# Antibody Fv substitutions against a DUF3343 domain-containing protein

Target, a DUF3343 domain-containing protein from Eubacteriales (possibly a single domain of it): MNNKKCYLFFSGYYVVSTASQLLARYQVSNRIVRAPVYLRDSCNFAVLIDAEDEQRSLTLLEKAKIALEKKAYTAKTM

Starting Fv, with heavy (H:) and light (L:) chains each numbered sequentially: VH: QVQLQESGPGLVKPSETLSLTCTVSGGSISSSKYFWTWIRQSPGKGLEWIGHIYHTGSTRYNPSLKSRLTISIDTSKTQFSLKLSSVTAADTAIYYCVRRFPDLGLDIWGQGTMVTVSS VL: DIQMTQSPSSLSASVGDRVTITCQASQDLLLGVNWYQQKPGKAPKLLIYDSSKLQTGVPSRFSGSGSGTDFTFTISSLQPEDIATYFCQHEDDSLIAFGGGTKVEIK

Predicted structure:
């Protein structure tokens, strides 16, 4: 029951929305969420994915030339 | 070492349901790396993707088959399956189960099983 | 749906010849193409992924290139064991389609 989550951060909400839609087209389950205050930088929102999908998500973002600002992890019990 | 093996009837009557199972051995079917894929090849035709399933149960189907198609996964049996309803002679083909590693290709194929749709 | 048009459908060449096969996608691909070899009575075998990267154990005479809509597969010096049908494949939008195949024979 290791359901760690990963936050993906971008430069603005338009980029967050674009990233979320790209990931969904490639069957990466994700949601746009309001980021925890201590993690915020350029935008109050982030794309939330399961940590198991991180590498696949990073590859898709790189191929699509969508610049990731940073990522952060949290652990969740399921 | 990971091997995929198709099983199911080789002959199916028109209008009935084609049902195949793929057994995965030498590895787990629960990995987040892979999609478990069905592909067919009809005599004289090239390869046609049928659909695939992720370990969570998430599916994607070929739009041309979607209305007749169900792909399922049973992680406890290390198997995934195909049901294609209302078959016709156009569904006669060699059916492959295939491991898909996104961005790295369809890297492990079963040997294939011939399914003939005939009266 | 993204369609893959592969050409030629067949070709015949001599041992040592350079062989070139092309695939054209109906729209730009994000992820590139993969190339497969299929010998009679066998399942396809992955040779090239991400348009140009060799799968482990694949001889260096096989190569791939291209981006966007136009992709090329090359055998630099055809060998007798390369008699097979070759297929391109894309996986954009988590949908999969193959080219029609190219049957390669020795003269």
């Amino acid at each position: 029951m290791n359901n760690k989550k990963c936050y993906l951060f971008f430069s603005g909400y338009y980029v967050v929305s674009t990233a979320s839609q790209l990931l969904a087209r490639y069957q990466v389950s994700n949601r746009i969420v309001r980021a925890p205050v201590y993690l915020r930088d350029s935008c109050n929102f982030a794309v939330l994915i399961d940590a198991e999908d991180e590498q696949r998500s990073l590859t898709l973002l790189e191929k699509a030339k969508i610049a990731l600002e940073k990522k952060a992890y949290t652990a969740k019990t399921m | 070492q990971v091997q995929l093996q198709e099983s199911g009837p080789g002959l199916v009557k028109p209008s009935e349901t084609l049902s195949l199972t793929c057994t995965v051995s030498g590895g787990s079917i629960s990995s987040s790396k892979y999609f478990w894929t069905w592909i067919r090849q009809s005599p004289g035709k090239g390869l046609e993707w049928i659909g695939h399933i992720y370990h969570t149960g998430s599916t994607r189907y070929n739009p041309s088959l979607k209305s007749r198609l169900t792909i399922s996964i049973d992680t406890s049996k290390t198997q995934f399956s195909l049901k294609l309803s209302s078959v016709t002679a156009a569904d006669t083909a060699i059916y492959y189960c295939v491991r898909r590693f996104p961005d790295l290709g369809l890297d492990i194929w079963g040997q294939g099983t011939m399914v003939t749709v005939s009266s | 749906d993204i369609q893959m048009t592969q050409s030629p459908s067949s070709l015949s060449a001599s041992v040592g010849d350079r062989v070139t096969i092309t695939c054209q996608a109906s729209q730009d691909l994000l992820l590139g193409v993969n190339w497969y070899q299929q010998k009679p009575g066998k399942a396809p075998k992955l040779l090239i992924y991400d348009s140009s990267k060799l799968q482990t154990g694949v001889p260096s005479r096989f190569s791939g290139s291209g981006s966007g809509t136009d992709f090329t597969f090359t055998i630099s010096s055809l060998q007798p064991e390369d008699i097979a049908t070759y297929f391109c494949q894309h996986e954009d939008d988590s949908l999969i389609a193959f080219g029609g195949g190219t049957k390669v024979e020795i003269k």

All structures and binding effects described here were predicted by computation, not measured.

## H:Ser58His

H:Ser58, in CDR-H2, hydrogen-bonded to Gln27 in a target loop. With histidine in its place, predicted binding deteriorated sharply against the reference, the best design so far and at this point the starting Fv. The variant could not be placed on the target with confidence. An imidazole ring may have been too bulky for a spot where a small hydroxyl reached the glutamine.

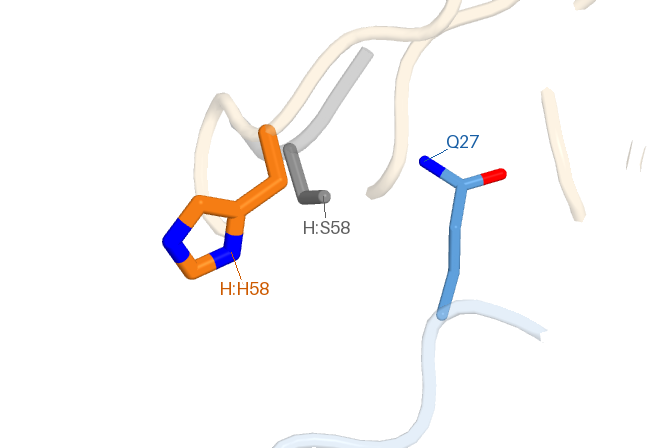
H:Ser58His beside target Gln27, with the old side chain in gray, the new one in orange and target residues in blue. These views use one predicted model apiece and draw its polar contacts as dashes; only those that persist from model to model count as bonds in the text.

## H:Phe35Tyr

H:Phe35, in CDR-H1, lay against target Gln27 and Arg56. The tyrosine variant was predicted to underperform the reference. It kept the packing on Arg56 and added a hydrogen bond to it, but no longer packed on Gln27. L:Ser94 also lost its hydrogen bond to Gln27, and H:Arg100 came close to the similarly charged Arg56. Together these costs probably outweighed the new bond.

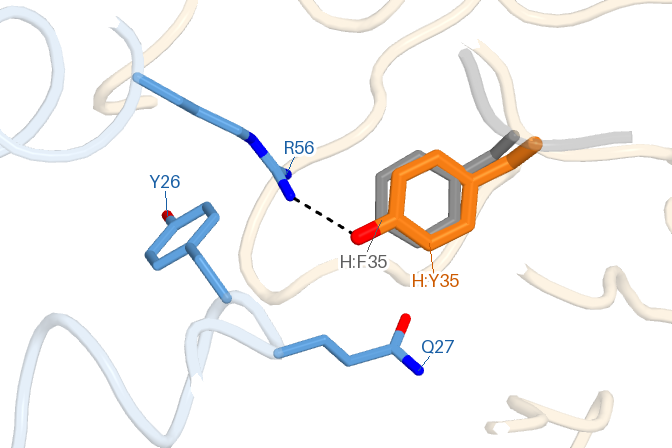
H:Phe35Tyr with target Tyr26, Gln27 and Arg56.

## H:Asp103Leu

H:Asp103, in CDR-H3, only grazed Thr59 on a target helix. The leucine variant behaved as an improved binder in the prediction and became the reference. H:Leu103 packed against Thr59. A nonpolar side chain can cover the threonine's methyl group without the cost of stripping water from a carboxylate, which likely explained the gain.

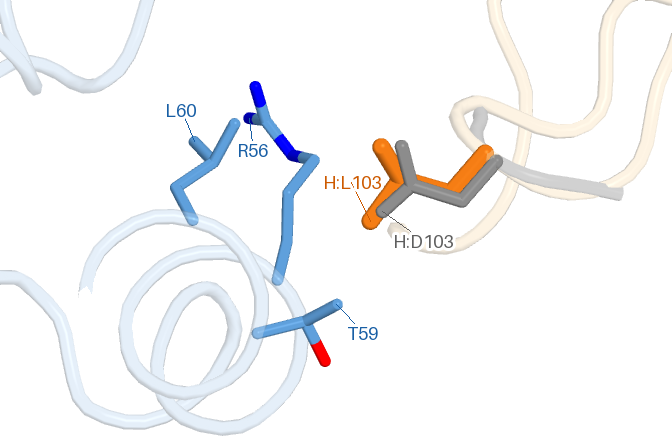
H:Asp103Leu with target Arg56, Thr59 and Leu60.

## L:Asp92Ser

L:Asp92, in CDR-L3, made only marginal contact with target Tyr26. Substituting serine was predicted to destabilize binding relative to the reference, which now carried H:Leu103. The serine touched Tyr26 just as lightly, so the contacts did not explain the loss.

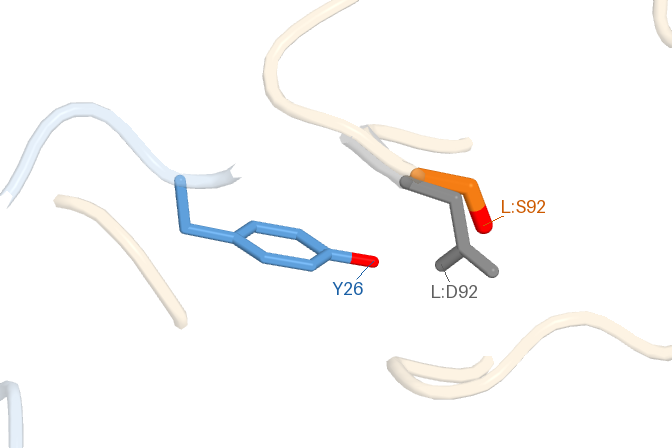
L:Asp92Ser with target Tyr26.

## H:Arg60Ser

H:Arg60, in CDR-H2, hydrogen-bonded to the backbone of target Arg25 and rested on Gln27. With serine there, modelled binding fell below that of the reference. The short side chain lost the backbone bond and scarcely reached Gln27. L:Ser94 picked up a hydrogen bond to the Arg25 backbone but stopped packing on target Tyr26, while L:Leu31 came away from target Leu60. Arginine's length seemed necessary to reach this part of the target.

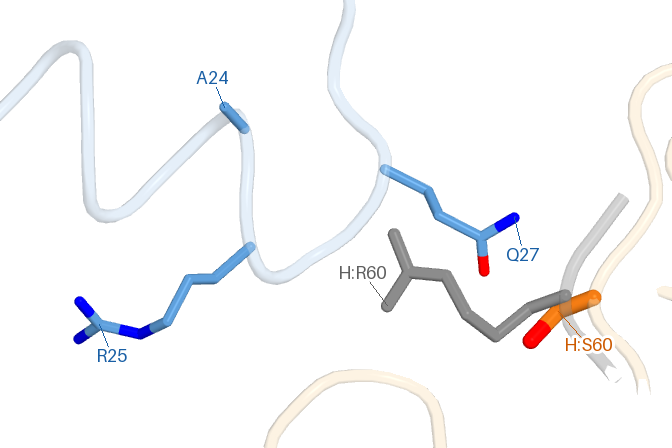
H:Arg60Ser with target Ala24, Arg25 and Gln27.

## L:Asp50Trp

L:Asp50, in CDR-L2, formed a salt bridge with target Lys63. The tryptophan variant was predicted to underperform the reference by a wide margin. Its ring packed on Lys63 and Thr59, but the charge pair was gone. H:Leu103 gained contact with target Leu60 as L:Leu31 lost it, and H:Pro102 left target Arg56. The bulky ring probably disturbed its neighbors on top of removing the lysine's partner.

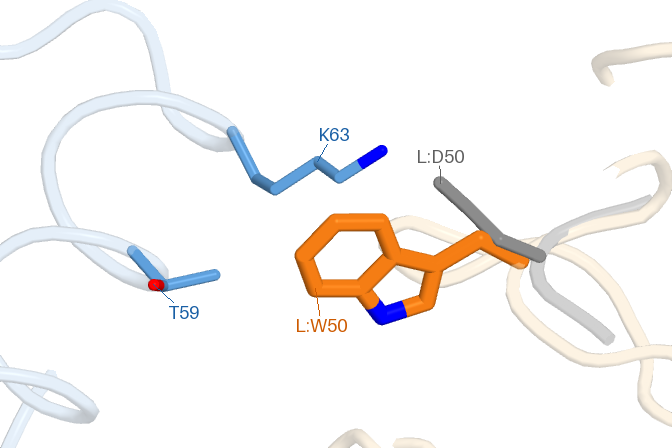
L:Asp50Trp with target Thr59 and Lys63.

## L:Leu31Tyr

L:Leu31, in CDR-L1, nestled among target Tyr26, Leu60 and Lys63. The tyrosine variant behaved as a severely compromised binder in the prediction, and no reliable binding pose emerged. The site appeared to suit leucine's compact, nonpolar shape, which a long, flat ring with a hydroxyl would not reproduce.

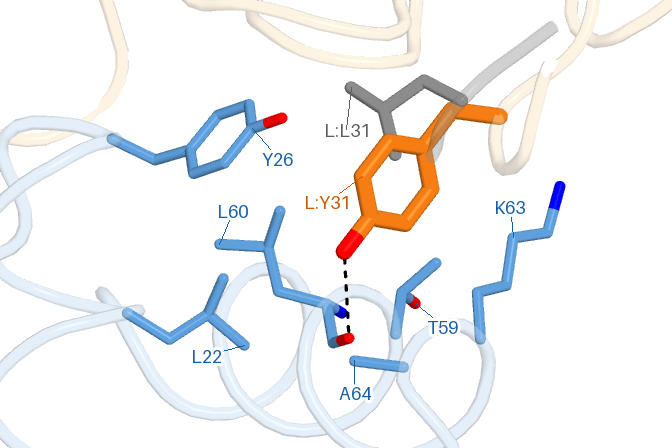
L:Leu31Tyr with target Leu22, Tyr26, Thr59, Leu60, Lys63 and Ala64.

## L:Leu31Gln

Glutamine was placed at the same position, where L:Leu31 met target Tyr26, Leu60 and Lys63. The predicted effect was strongly destabilizing for binding compared with the reference, again without a dependable pose. Glutamine is closer to leucine in size, so bulk alone seemed an insufficient explanation. Its polar amide was probably a poor match for the largely hydrophobic patch.

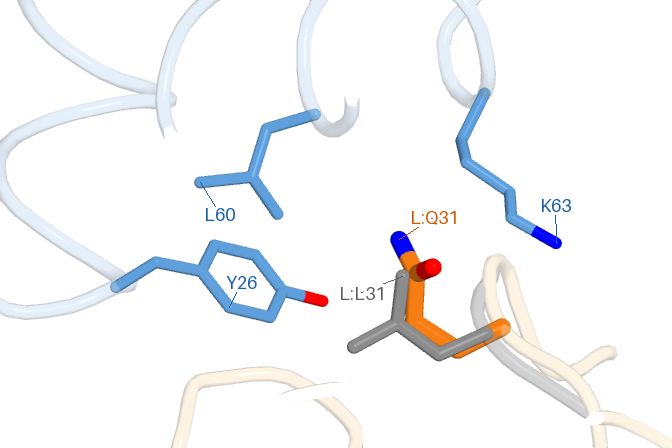
L:Leu31Gln laid onto the earlier design's pose, with target Tyr26, Leu60 and Lys63.

## L:Asp93Gly

L:Asp93, in CDR-L3, formed a salt bridge with target Arg25 and a backbone hydrogen bond to Tyr26. With glycine, predicted binding deteriorated against the reference. The backbone bond survived, and neighboring L:Asp92 took over the pairing with Arg25. That replacement bridge apparently compensated only in part, and glycine may also have loosened the loop.

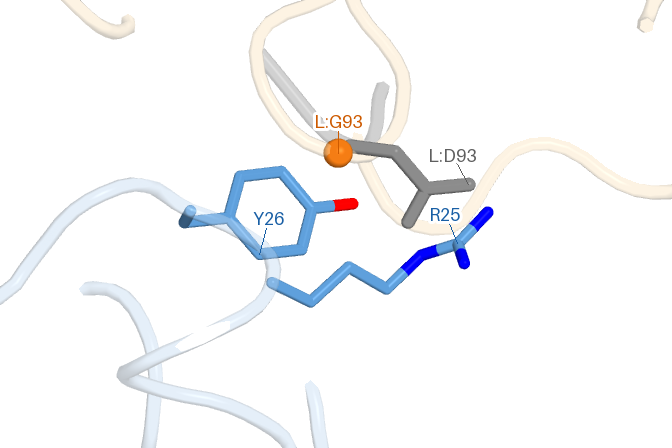
L:Asp93Gly with target Arg25 and Tyr26.

## H:His52Ser

H:His52, in CDR-H2, hydrogen-bonded to target Gln27. The serine variant was expected to bind less well than the reference. H:Ser52 made no lasting contact with the target, and packing was lost between L:Leu31 and target Leu60 and between L:Ser94 and target Tyr26. Serine can form hydrogen bonds, but was probably too short to reach Gln27 from here.

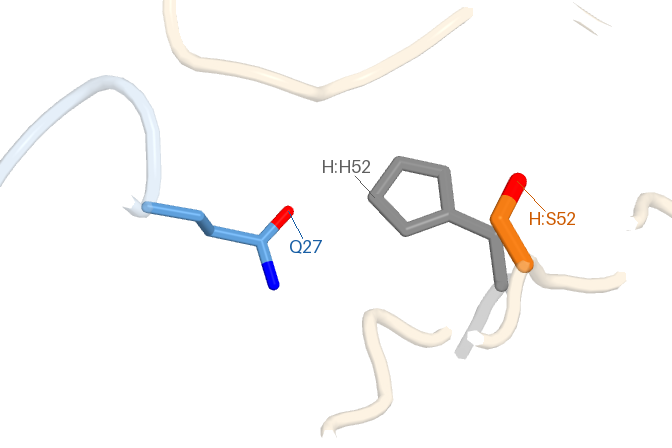
H:His52Ser with target Gln27.

## L:Asp93Val

Valine replaced L:Asp93, the residue that paired with target Arg25 and bonded through its backbone to Tyr26. The variant was modelled as a far poorer binder than the reference, and its position on the target was left uncertain. Valine removed the charge, as glycine had. It also branches next to the backbone, which may have strained the loop and could explain the larger loss.

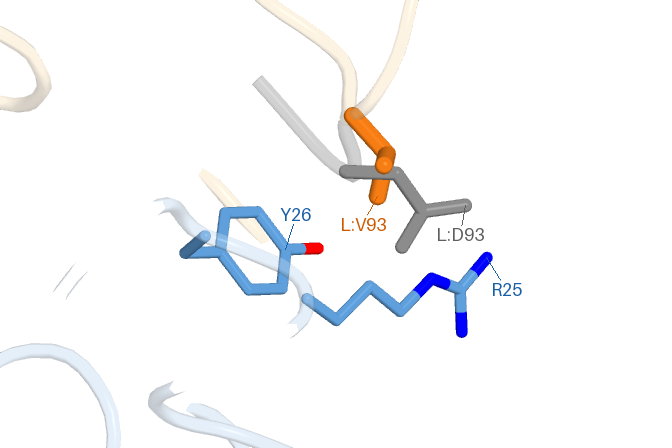
L:Asp93Val with target Arg25 and Tyr26.

## H:His55Tyr

H:His55, in CDR-H2, hydrogen-bonded to Glu52 on a target helix. Substituting tyrosine was predicted to be roughly neutral for binding, and the reference was kept. The tyrosine had no persistent target contact, and H:Tyr54 lost its hydrogen bond to target Asp53. These bonds apparently contributed little, perhaps because water could satisfy the same groups.

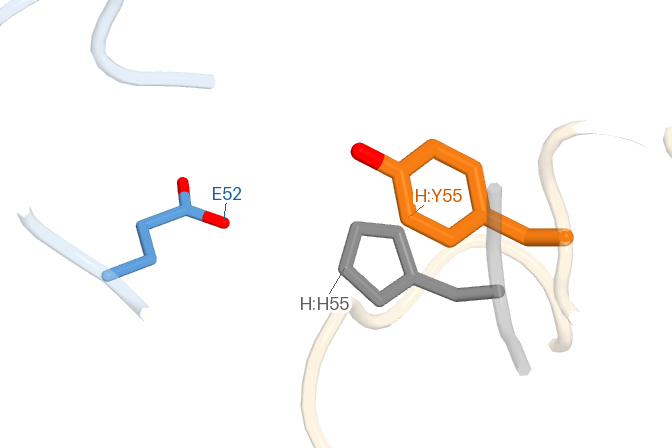
H:His55Tyr with target Glu52.

## L:Asp50Met

Methionine was tried in place of L:Asp50, the salt-bridge partner of target Lys63. Computed binding declined relative to the reference. The methionine lay along Lys63 but could not balance its charge. The loss was smaller than with tryptophan, consistent with a flexible chain being easier to accommodate, yet both variants suggested that packing on this lysine was no substitute for the ion pair.

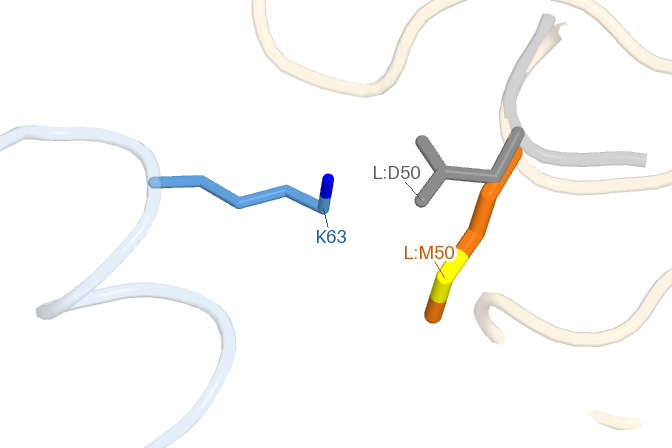
L:Asp50Met with target Lys63.

## L:Leu31Phe

Phenylalanine replaced L:Leu31 in its niche among target Tyr26, Leu60 and Lys63. The variant was predicted to underperform the reference badly and yielded no trustworthy pose. Because phenylalanine is nonpolar, tyrosine's hydroxyl was unlikely to have been the only problem earlier. Taken with the glutamine result, this suggested that the site required both hydrophobicity and a leucine-like shape.

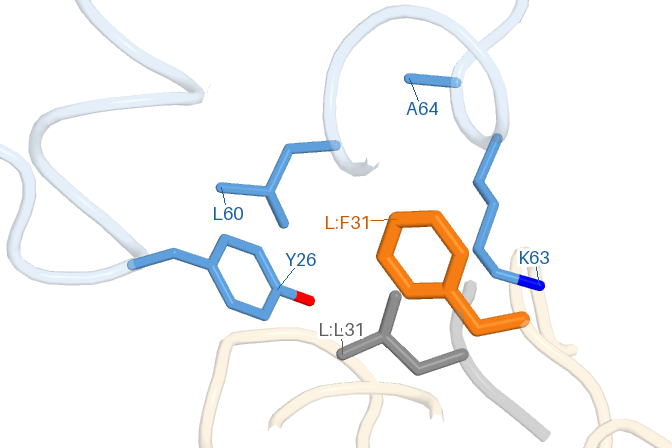
L:Leu31Phe with target Tyr26, Leu60, Lys63 and Ala64.

## L:Ser94Thr

L:Ser94, in CDR-L3, packed on target Tyr26 and Gln27 and hydrogen-bonded to the latter. The threonine variant behaved as a weaker predicted binder than the reference. It still touched Tyr26 but lost both the packing and the bond with Gln27, and contact with target Leu60 passed from L:Leu31 to H:Leu103. The added methyl group may have kept the hydroxyl from facing the glutamine.

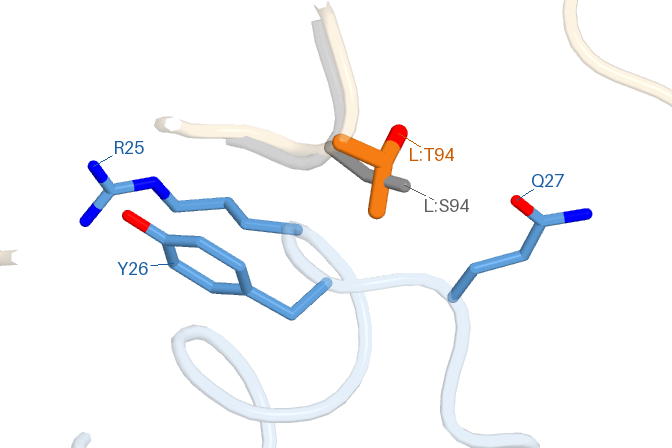
L:Ser94Thr with target Arg25, Tyr26 and Gln27.

## L:Asp93Thr

Threonine was substituted for L:Asp93, which held target Arg25 by charge and Tyr26 by a backbone hydrogen bond. The change was computed to be highly destabilizing for binding relative to the reference, and no convincing pose was found. Threonine is polar but, like valine, uncharged and beta-branched. Their shared outcome suggested that branching added a penalty beyond the loss of charge seen with glycine.

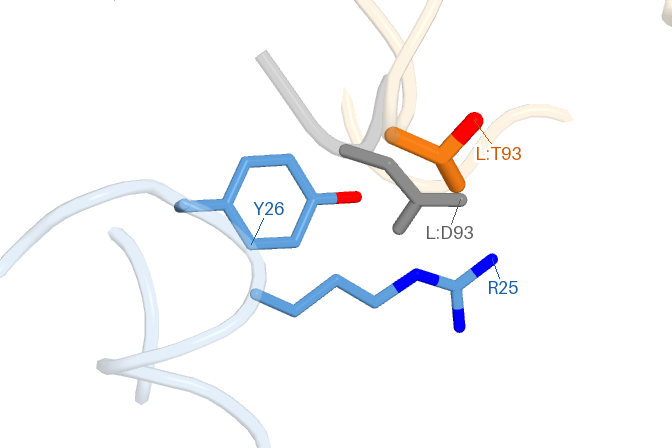
L:Asp93Thr with target Arg25 and Tyr26.

## H:Leu103Ile

H:Leu103, introduced earlier in CDR-H3, packed against target Thr59. With isoleucine, predicted binding improved over the reference, and this variant took its place. H:Ile103 also packed on Thr59, while H:Ser32 in CDR-H1 gained a hydrogen bond to the backbone of target Glu52. The different branching may have seated the heavy chain more favorably along the helix, although the local contacts alone did not distinguish the two isomers.

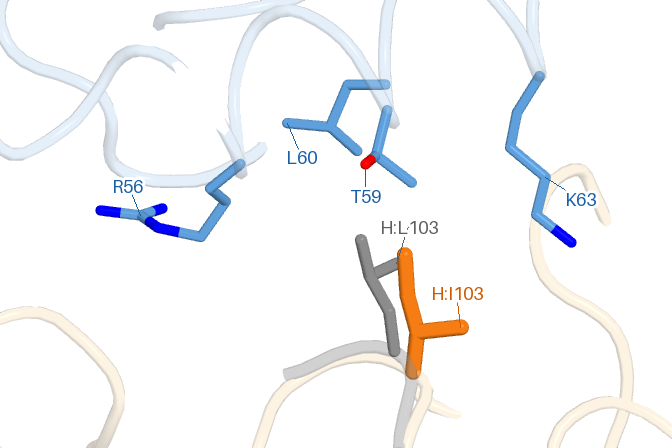
H:Leu103Ile with target Arg56, Thr59, Leu60 and Lys63.

## Final design

The best design overall differed from the starting Fv only by H:Asp103Ile, reached by way of leucine. It was predicted to bind far better than the start, with moderate confidence in the modelled interface.

Final sequences: VH: QVQLQESGPGLVKPSETLSLTCTVSGGSISSSKYFWTWIRQSPGKGLEWIGHIYHTGSTRYNPSLKSRLTISIDTSKTQFSLKLSSVTAADTAIYYCVRRFPILGLDIWGQGTMVTVSS VL: DIQMTQSPSSLSASVGDRVTITCQASQDLLLGVNWYQQKPGKAPKLLIYDSSKLQTGVPSRFSGSGSGTDFTFTISSLQPEDIATYFCQHEDDSLIAFGGGTKVEIK

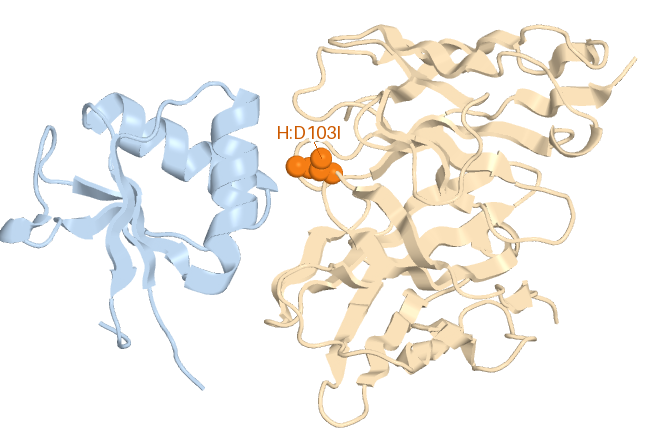
The whole final complex, with the target in pale blue, the binder in pale orange and the side chain that differs from the start as orange spheres.

## What the target wanted from a binder

The predictions favored keeping the network around target Arg25, Tyr26 and Gln27. Gln27 was served by small hydroxyl side chains at H:Ser58 and L:Ser94, the longer reach of H:His52 and H:Arg60, and the plain aromatic ring of H:Phe35. Enlarging either serine, shortening the histidine or arginine, or adding a hydroxyl to the phenylalanine each weakened predicted binding.

Target Arg25 and Lys63 were best met by acidic partners, L:Asp93 and L:Asp50. Beta-branched residues at the former and a bulky aromatic at the latter were the changes most to be avoided. L:Asp92 was also preferred to serine, for reasons that remained unclear.

Nonpolar surfaces called for aliphatic side chains of the right shape. The patch formed by target Tyr26, Leu60 and Lys63 favored L:Leu31 strongly over aromatic rings or a polar amide. Opposite target Thr59, the predictions favored isoleucine at H:103, then leucine, then aspartate, and this was the only position tested that yielded gains. H:His55, facing target Glu52, appeared more forgiving, although only tyrosine was tried there.